This site poses a mixed chemical problem. Greasy and aromatic side chains on the target sit close to lysines and arginines, and flexible loops border the patch. A binder needs nonpolar surface for the first group, acidic or hydrogen-bonding groups for the second, and a shape that lets both work at once.

The target is a MoaD/ThiS family protein from a Euryarchaeota archaeon. The binder is a 91-residue helical miniprotein. Everything below, structures and outcomes alike, is a prediction model's view of the interface, not a laboratory result.

Target sequence: MGMNKLKFTLKLFASFREAFGNSSVEYEMPEGSTAGDLVEEVLTTFPSLERFRGHVVVTINKQSVSPEIKVEEGDEVSILPPVSGG

Starting binder sequence: HLSLKEIADELFDDLKDLLYAIGESGKEYTVEEVVKTKAYKKILKKYRKYFKNNEDALEKIMIDFVKDFFKNPNEFKDLFNKLFKRLKAIQ

Here is the predicted structure of the unmutated complex.
Amino acid sequence: MGMNKLKFTLKLFASFREAFGNSSVEYEMPEGSTAGDLVEEVLTTFPSLERFRGHVVVTINKQSVSPEIKVEEGDEVSILPPVSGG
Amino acid sequence: HLSLKEIADELFDDLKDLLYAIGESGKEYTVEEVVKTKAYKKILKKYRKYFKNNEDALEKIMIDFVKDFFKNPNEFKDLFNKLFKRLKAIQ
């Protein structure tokens, strides 16, 4: 089944930056994909990041989003580990 | 030949990278401890060239960013907007 793809900028920080090897990448996902789908795909791809499951922060255009929020074409998306000290 | 908004966005990302990396360590850092790290000082050195004659003001803005982050880390839009506005004032 041919699905339309979304393309967006994925910004990476801390251990996510180390795993990807870049501070940002152009990322592709099927149309209709959510922030939760992104997190699941990333954690599945990089076992070293699995320890963050359930605690990953996603922002879309500098706004924190819950897992059900959809990503749109051309969004600026950031994926971050949990913050400490707070 | 970066615009001010591009400079602010890059600085914002560099500061986030530092602060989230510190968070992963499991150690709690004070603002004073953060600003003494080599990683923080490297960021300050990278950006002072864009704010000649206002380097002390840049440093104050970055210290205040770290303070604001520790108070409300998930307020990314507000953190960025304050950073950008203050950098614009000292450009």

In the starting model, helix 1 of the binder supplied most of the contacts. Its Asp13 paired with the target's Lys11, Asp17 with the target's Arg17, and Glu24 with the target's Ser15 and Arg51. Tyr20 lay against the target's Leu80, Pro81, Pro82 and Val83. From helix 5, the binder's Phe76 covered the target's Val57, Thr59, Lys62 and Leu80. Each variant below was compared with the parent sequence, meaning the best design up to that point.

## Variant 1: Asp17 to Asn

This substitution, in the middle of binder helix 1, is predicted to be harmful, so the parent sequence stayed as it was. Asp17 had hydrogen-bonded to the backbone of the target's Ala14 and formed a salt bridge with the target's Arg17. Asn17 kept the hydrogen bond and still touched Arg17, but it carries no charge. The lost ion pair probably contributed to the decline.

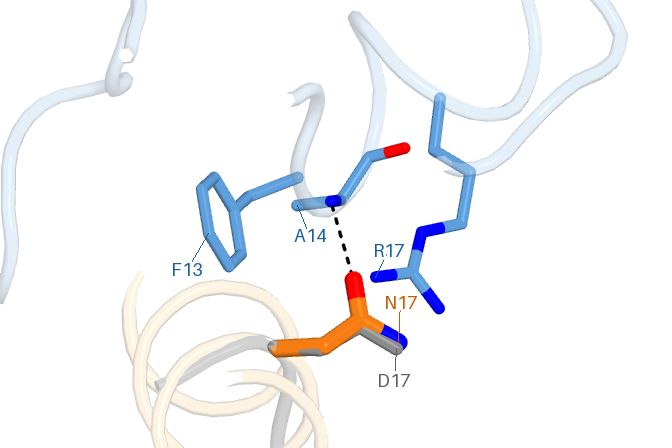
Asp17 to Asn on the binder, with the old side chain in gray, the new one in orange, and the target's Phe13, Ala14 and Arg17 in blue. Only one of the repeated predictions is pictured each time, with dashes for its possible hydrogen bonds; the discussion ignores those that don't recur across predictions.

## Variant 2: Asp17 to Thr with Phe69 to Tyr

Together, these substitutions in helices 1 and 4 ranked far worse, and neither was carried forward. Asp17 had its two polar contacts, and the binder's Phe69 had touched the target's Val83. Neither replacement was placed with any confidence. Thr is short and uncharged, so it probably could not stand in for Asp, but the pairing hides how much each change cost.

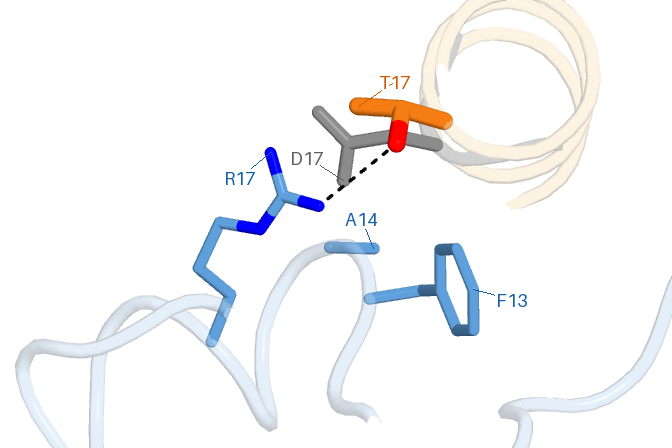
Asp17 to Thr on the binder, beside the target's Phe13, Ala14 and Arg17.

## Variant 3: Lys16 to Leu with Tyr20 to Phe

This pair in helix 1 is computed to be favorable, and both substitutions entered the parent sequence. Lys16 had rested against the target's Phe13, and Leu16 did the same. Phe20 kept the target's Leu80, Pro81 and Val83, gained Phe13 and let go of Pro82. Nonpolar side chains plausibly suit this greasy patch better, though this variant cannot divide the gain between the two positions.

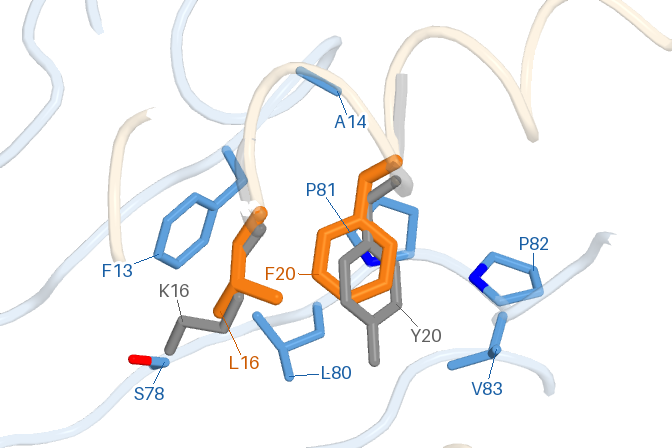
Lys16 to Leu and Tyr20 to Phe on the binder, near target residues including Phe13, Leu80, Pro81 and Val83.

## Variant 4: Lys77 to Arg

Swapping one basic residue for another in binder helix 5 is predicted to be harmless, with no real change in rank, and the parent sequence kept Lys77. Both side chains lay along the target's Lys62, and the hydrogen bond between the two backbones at this point persisted. A backbone contact depends little on the side chain, which may be why the swap mattered so little.

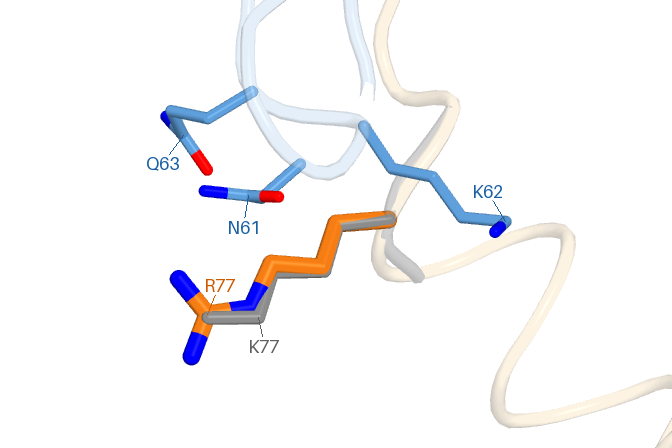
Lys77 to Arg on the binder, near the target's Asn61, Lys62 and Gln63.

## Variant 5: Phe20 to Tyr with Phe76 to Tyr

These two substitutions, in helices 1 and 5, left the ranking about level, and the parent sequence retained both Phe residues. Tyr20 exchanged the target's Phe13 for Pro82, while Tyr76 held Thr59 and Leu80 and added Lys62. Both replacements stayed aromatic, so each could probably still cover the nonpolar surface.

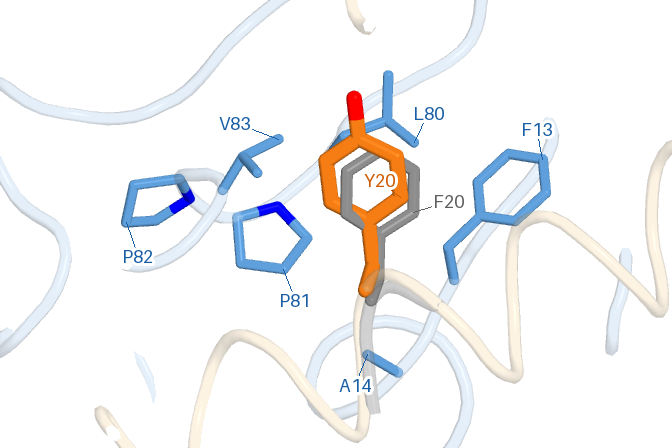
Phe20 to Tyr on the binder, near the target's Phe13, Ala14, Leu80, Pro81, Pro82 and Val83.

## Variant 6: Glu24 to Asp with Phe70 to Tyr

A predicted loss followed from this pair in helices 1 and 4, and the parent sequence was unchanged. Glu24 had hydrogen-bonded to the side chain and backbone of the target's Ser15 and touched Phe52 and Pro81. Asp24 kept the side-chain bond and Phe52, and gained a salt bridge with Arg51, but lost the other contacts. Its shorter reach is a likely reason. Residue 70 had no steady target contact before or after.

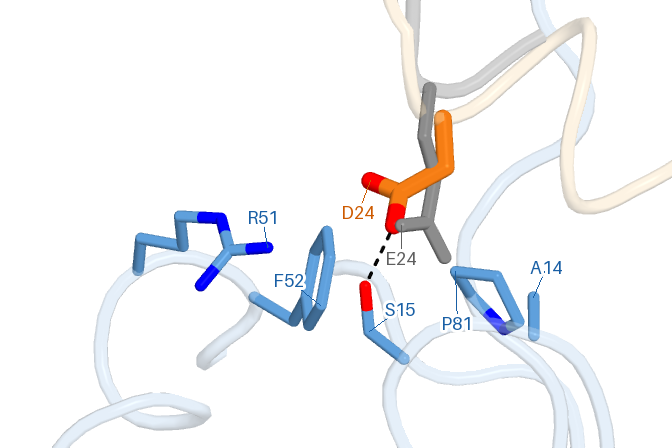
Glu24 to Asp on the binder, near the target's Ala14, Ser15, Arg51, Phe52 and Pro81.

## Variant 7: Asp17 to Pro with Glu24 to Asn

With both substitutions in helix 1, this variant ranked far worse and was set aside. The parent's contacts with the target's Ala14, Arg17 and Ser15 were no longer modelled with confidence at either position. Pro has no charge and commonly disrupts a helix, a plausible source of trouble at position 17, but this pair alone does not isolate it.

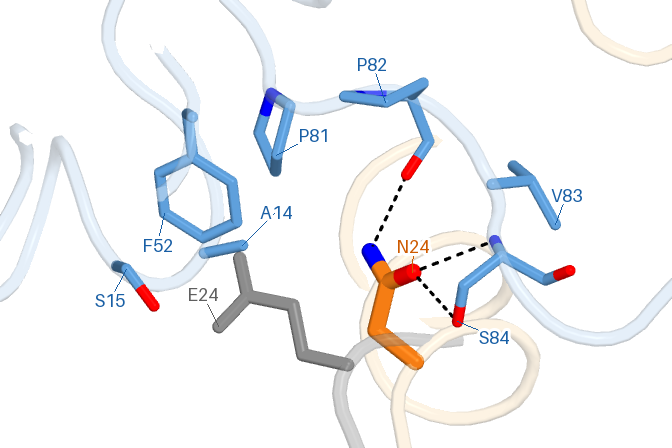
Glu24 to Asn on the binder, near target residues including Ala14, Ser15, Phe52 and Pro81.

## Variant 8: Glu24 to Asn with Phe76 to Tyr

This combination across helices 1 and 5 is predicted to be harmless, with a rank close to the parent sequence, which stayed in place. Asn24 lost Glu24's hydrogen bonds and made only glancing contact with the target's Ala14, Ser15, Phe52, Pro81 and Pro82. Tyr76 kept Leu80 but not Thr59. The contacts do not explain why so thin a replacement at position 24 cost so little.

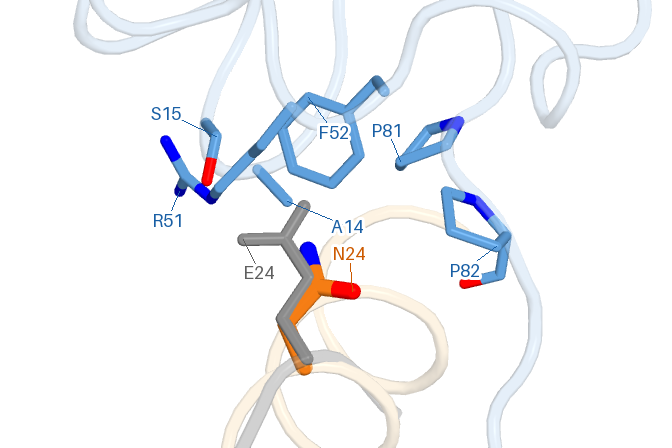
Glu24 to Asn on the binder, near the target's Ala14, Ser15, Arg51, Phe52, Pro81 and Pro82.

## Variant 9: Asp13 to Glu

Lengthening this helix 1 acid is computed to be unfavorable, and Asp13 remained in the parent sequence. Glu13 preserved the salt bridge with the target's Lys11 and the contact with Phe13. Elsewhere, the binder's Asp9 lost its salt bridge with the target's Lys62, while Asn74 and Phe76 picked up contacts. The local contacts do not account for the decline; the longer side chain may simply fit less well.

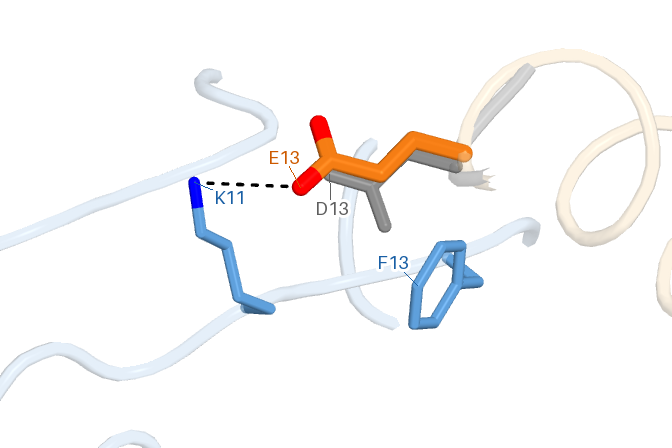
Asp13 to Glu on the binder, beside the target's Lys11 and Phe13.

## Variant 10: Lys77 to Tyr

This helix 5 substitution ranked about the same, so Lys77 was kept. Tyr77 held the backbone hydrogen bond and the contact with the target's Lys62, and also reached Gln63. Even a change from a charged to an aromatic side chain made little difference, consistent with the backbone doing much of the work here.

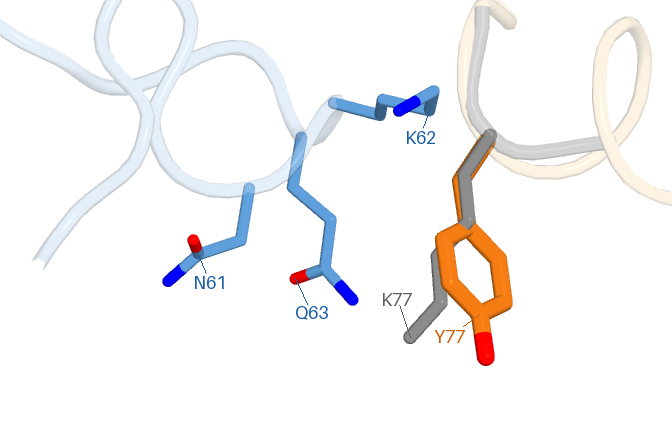
Lys77 to Tyr on the binder, near the target's Asn61, Lys62 and Gln63.

## Variant 11: Asp17 to Gln with Lys77 to Gln

The two substitutions, in helices 1 and 5, produced no clear predicted gain or loss, and neither was adopted. Gln17 gave up the salt bridge with the target's Arg17 but still touched that residue and hydrogen-bonded to Ala14's backbone. Gln77 retained its neighbors' contacts with Lys62. Gln is longer than Asn, which may help it make up for the missing charge at position 17.

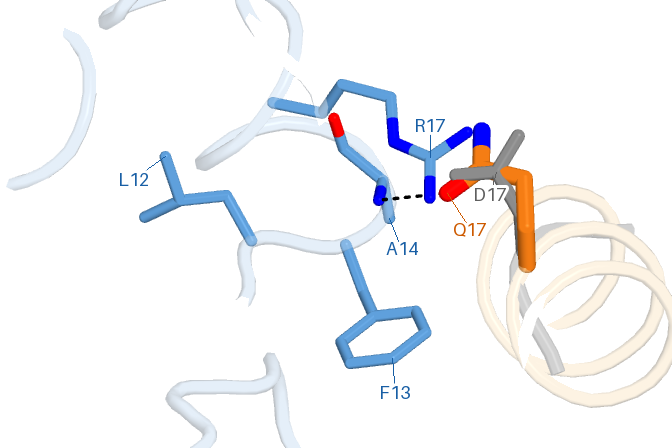
Asp17 to Gln on the binder, near the target's Leu12, Phe13, Ala14 and Arg17.

## Variant 12: Phe76 to Leu

Made alone in helix 5, this substitution is predicted to be helpful, and Leu76 joined the parent sequence. Phe76 had covered the target's Thr59 and Leu80; Leu76 kept both and added Lys62. Nearby, the binder's Asn74 gained contact with the target's Val57 and a backbone hydrogen bond to Ser64. The smaller nonpolar side chain probably fits this spot better, even though Asp9 lost its salt bridge with Lys62.

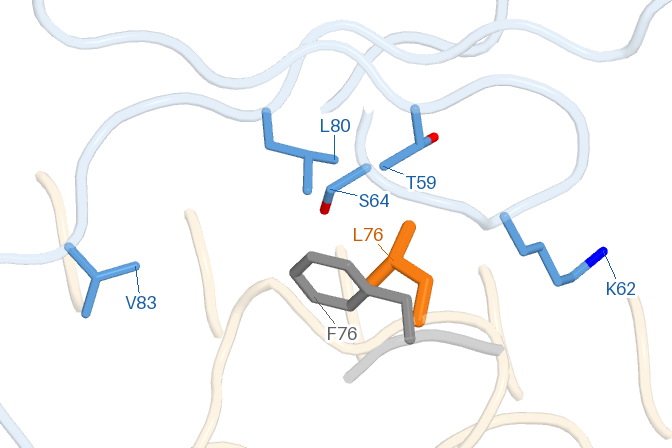
Phe76 to Leu on the binder, near the target's Thr59, Lys62, Ser64, Leu80 and Val83.

## Variant 13: Phe70 to Tyr with Asn74 to His

This pair, in helix 4 and the loop before helix 5, ranked level with the parent sequence and was not carried forward. His74 reproduced all of Asn74's contacts: the target's Val57 and Leu80, plus the backbone hydrogen bond to Ser64. Tyr70 lost Phe70's touch on Gly86. That contact was probably minor.

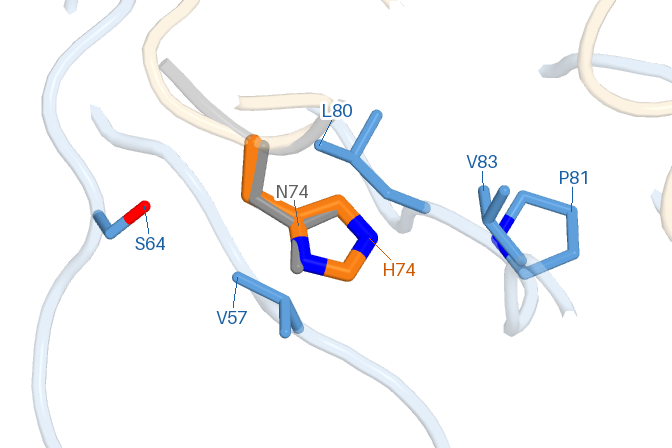
Asn74 to His on the binder, near the target's Val57, Ser64, Leu80, Pro81 and Val83.

## Variant 14: Asp17 to Ser with Glu24 to Asp

A large predicted loss came with these two helix 1 substitutions, and the parent sequence stood. Ser17 hydrogen-bonded to the target's Arg17 but lost Ala14's backbone and the salt bridge. Asp24 kept both hydrogen bonds to Ser15 yet no longer touched Phe52 or Pro81. Both new side chains are shorter, which probably hurt, but their separate costs are unknown.

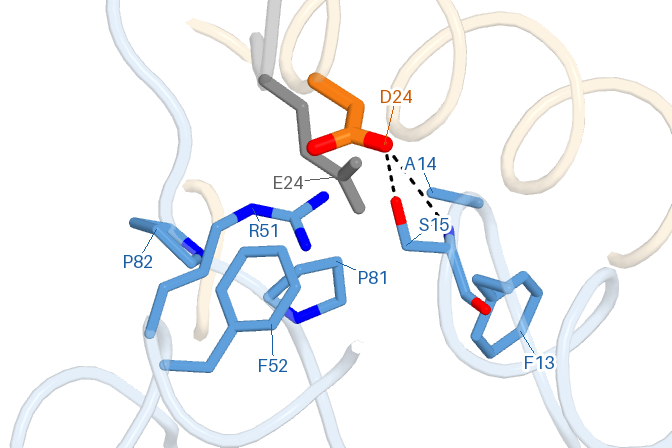
Glu24 to Asp on the binder, near target residues including Ala14, Ser15, Arg51, Phe52 and Pro81.

## Variant 15: Leu16 to Trp

Placing Trp at this helix 1 position is predicted to be strongly harmful, and Leu16 was retained. Trp16 still touched the target's Phe13 and even added Leu80. However, Asn74 lost its contacts with Val57 and Leu80, and the backbone hydrogen bond between the binder's Gly23 and the target's Ser84 disappeared. Trp is much larger than Leu, so crowding is a reasonable inference.

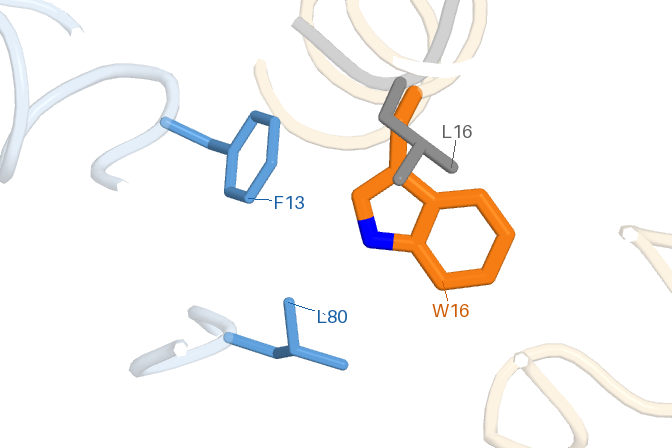
Leu16 to Trp on the binder, beside the target's Phe13 and Leu80.

## Variant 16: Asp17 to Gln with Gly26 to Glu

With one substitution in helix 1 and one in the following loop, this variant ranked about the same, leaving the parent sequence unchanged. Gln17 hydrogen-bonded to the target's Arg17 and the backbone of Leu12, replacing Asp17's bond to Ala14 and its salt bridge. Gly26 had only grazed Ser84, and Glu26 found no steady partner. Gln's polar side chain may have offset the lost charge.

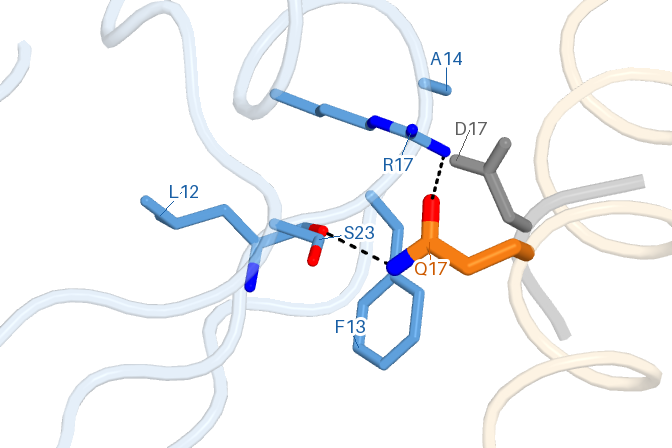
Asp17 to Gln on the binder, near the target's Leu12, Phe13, Ala14, Arg17 and Ser23.

## Variant 17: Phe20 to Tyr with Phe70 to Tyr

These substitutions in helices 1 and 4 are computed to be neutral overall, and neither was adopted. Tyr20 kept every target contact of Phe20: Phe13, Leu80, Pro81 and Val83. Tyr70 lost the touch on Gly86. The retained aromatic ring at position 20 probably explains much of the tolerance.

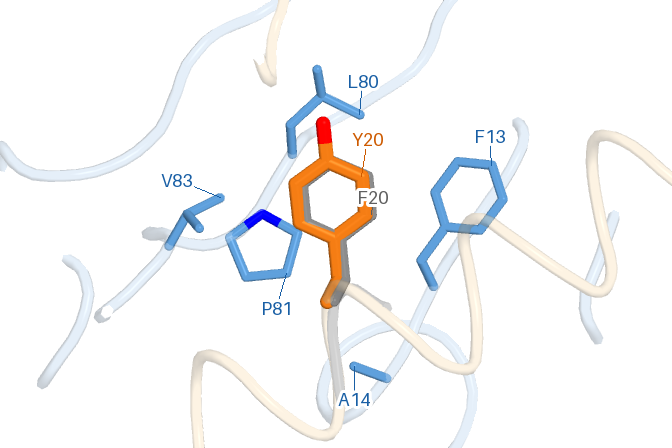
Phe20 to Tyr on the binder, near the target's Phe13, Ala14, Leu80, Pro81 and Val83.

## The best design

The best-ranked design carried Lys16 to Leu, Tyr20 to Phe and Phe76 to Leu. It ranked better than the starting binder, and its interface was modelled with confidence.

Best binder sequence: HLSLKEIADELFDDLLDLLFAIGESGKEYTVEEVVKTKAYKKILKKYRKYFKNNEDALEKIMIDFVKDFFKNPNELKDLFNKLFKRLKAIQ

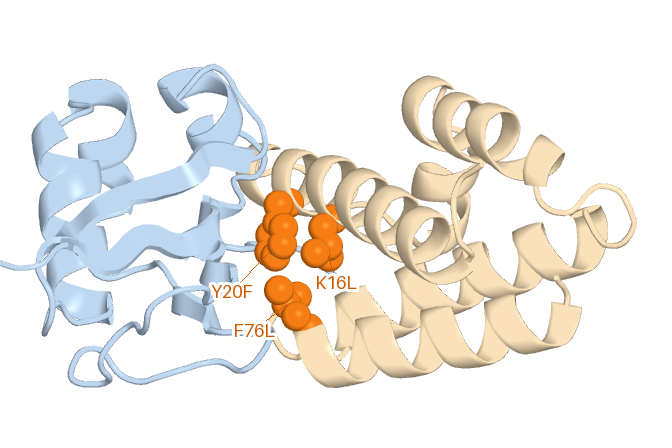
The whole complex, with the target in pale blue, the binder in pale orange, and the side chains that differ from the start as orange spheres.

## What this target wants from a binder

The predictions favor a nonpolar core on binder helices 1 and 5. Position 16 does best with a mid-sized nonpolar side chain against the target's Phe13; Leu arrived in a favorable pair, while Trp alone fared far worse. Position 20 wants an aromatic ring over Phe13, Leu80, Pro81 and Val83. Phe and Tyr look nearly interchangeable there, which hints that Leu16 brought more of the shared gain. At position 76, Leu ranked above Phe, and Tyr offered no clear advantage over Phe.

Around that core, polar fit matters. Asp13 is the better acid opposite the target's Lys11, since Glu ranked worse. Asp17 suits Ala14's backbone and Arg17. Gln held level there in two pairings, but Asn alone was harmful, and the pairs containing Thr, Ser or Pro fell far behind, so short neutral side chains and Pro are best avoided. Glu24 is a sound choice beside Ser15. Asp appeared only in losing pairs, while Asn was level in one pair and part of a large loss in another, where Pro17 is the likelier cause.

Position 77 tolerates Lys, Arg, Tyr and probably Gln, as long as the backbone contact with Lys62 remains. Positions 70 and 74 also seem forgiving, though they were tested only in pairs. The general lesson is to match size as well as polarity: an added contact did not guarantee a better rank, and a lost one did not always bring a worse one.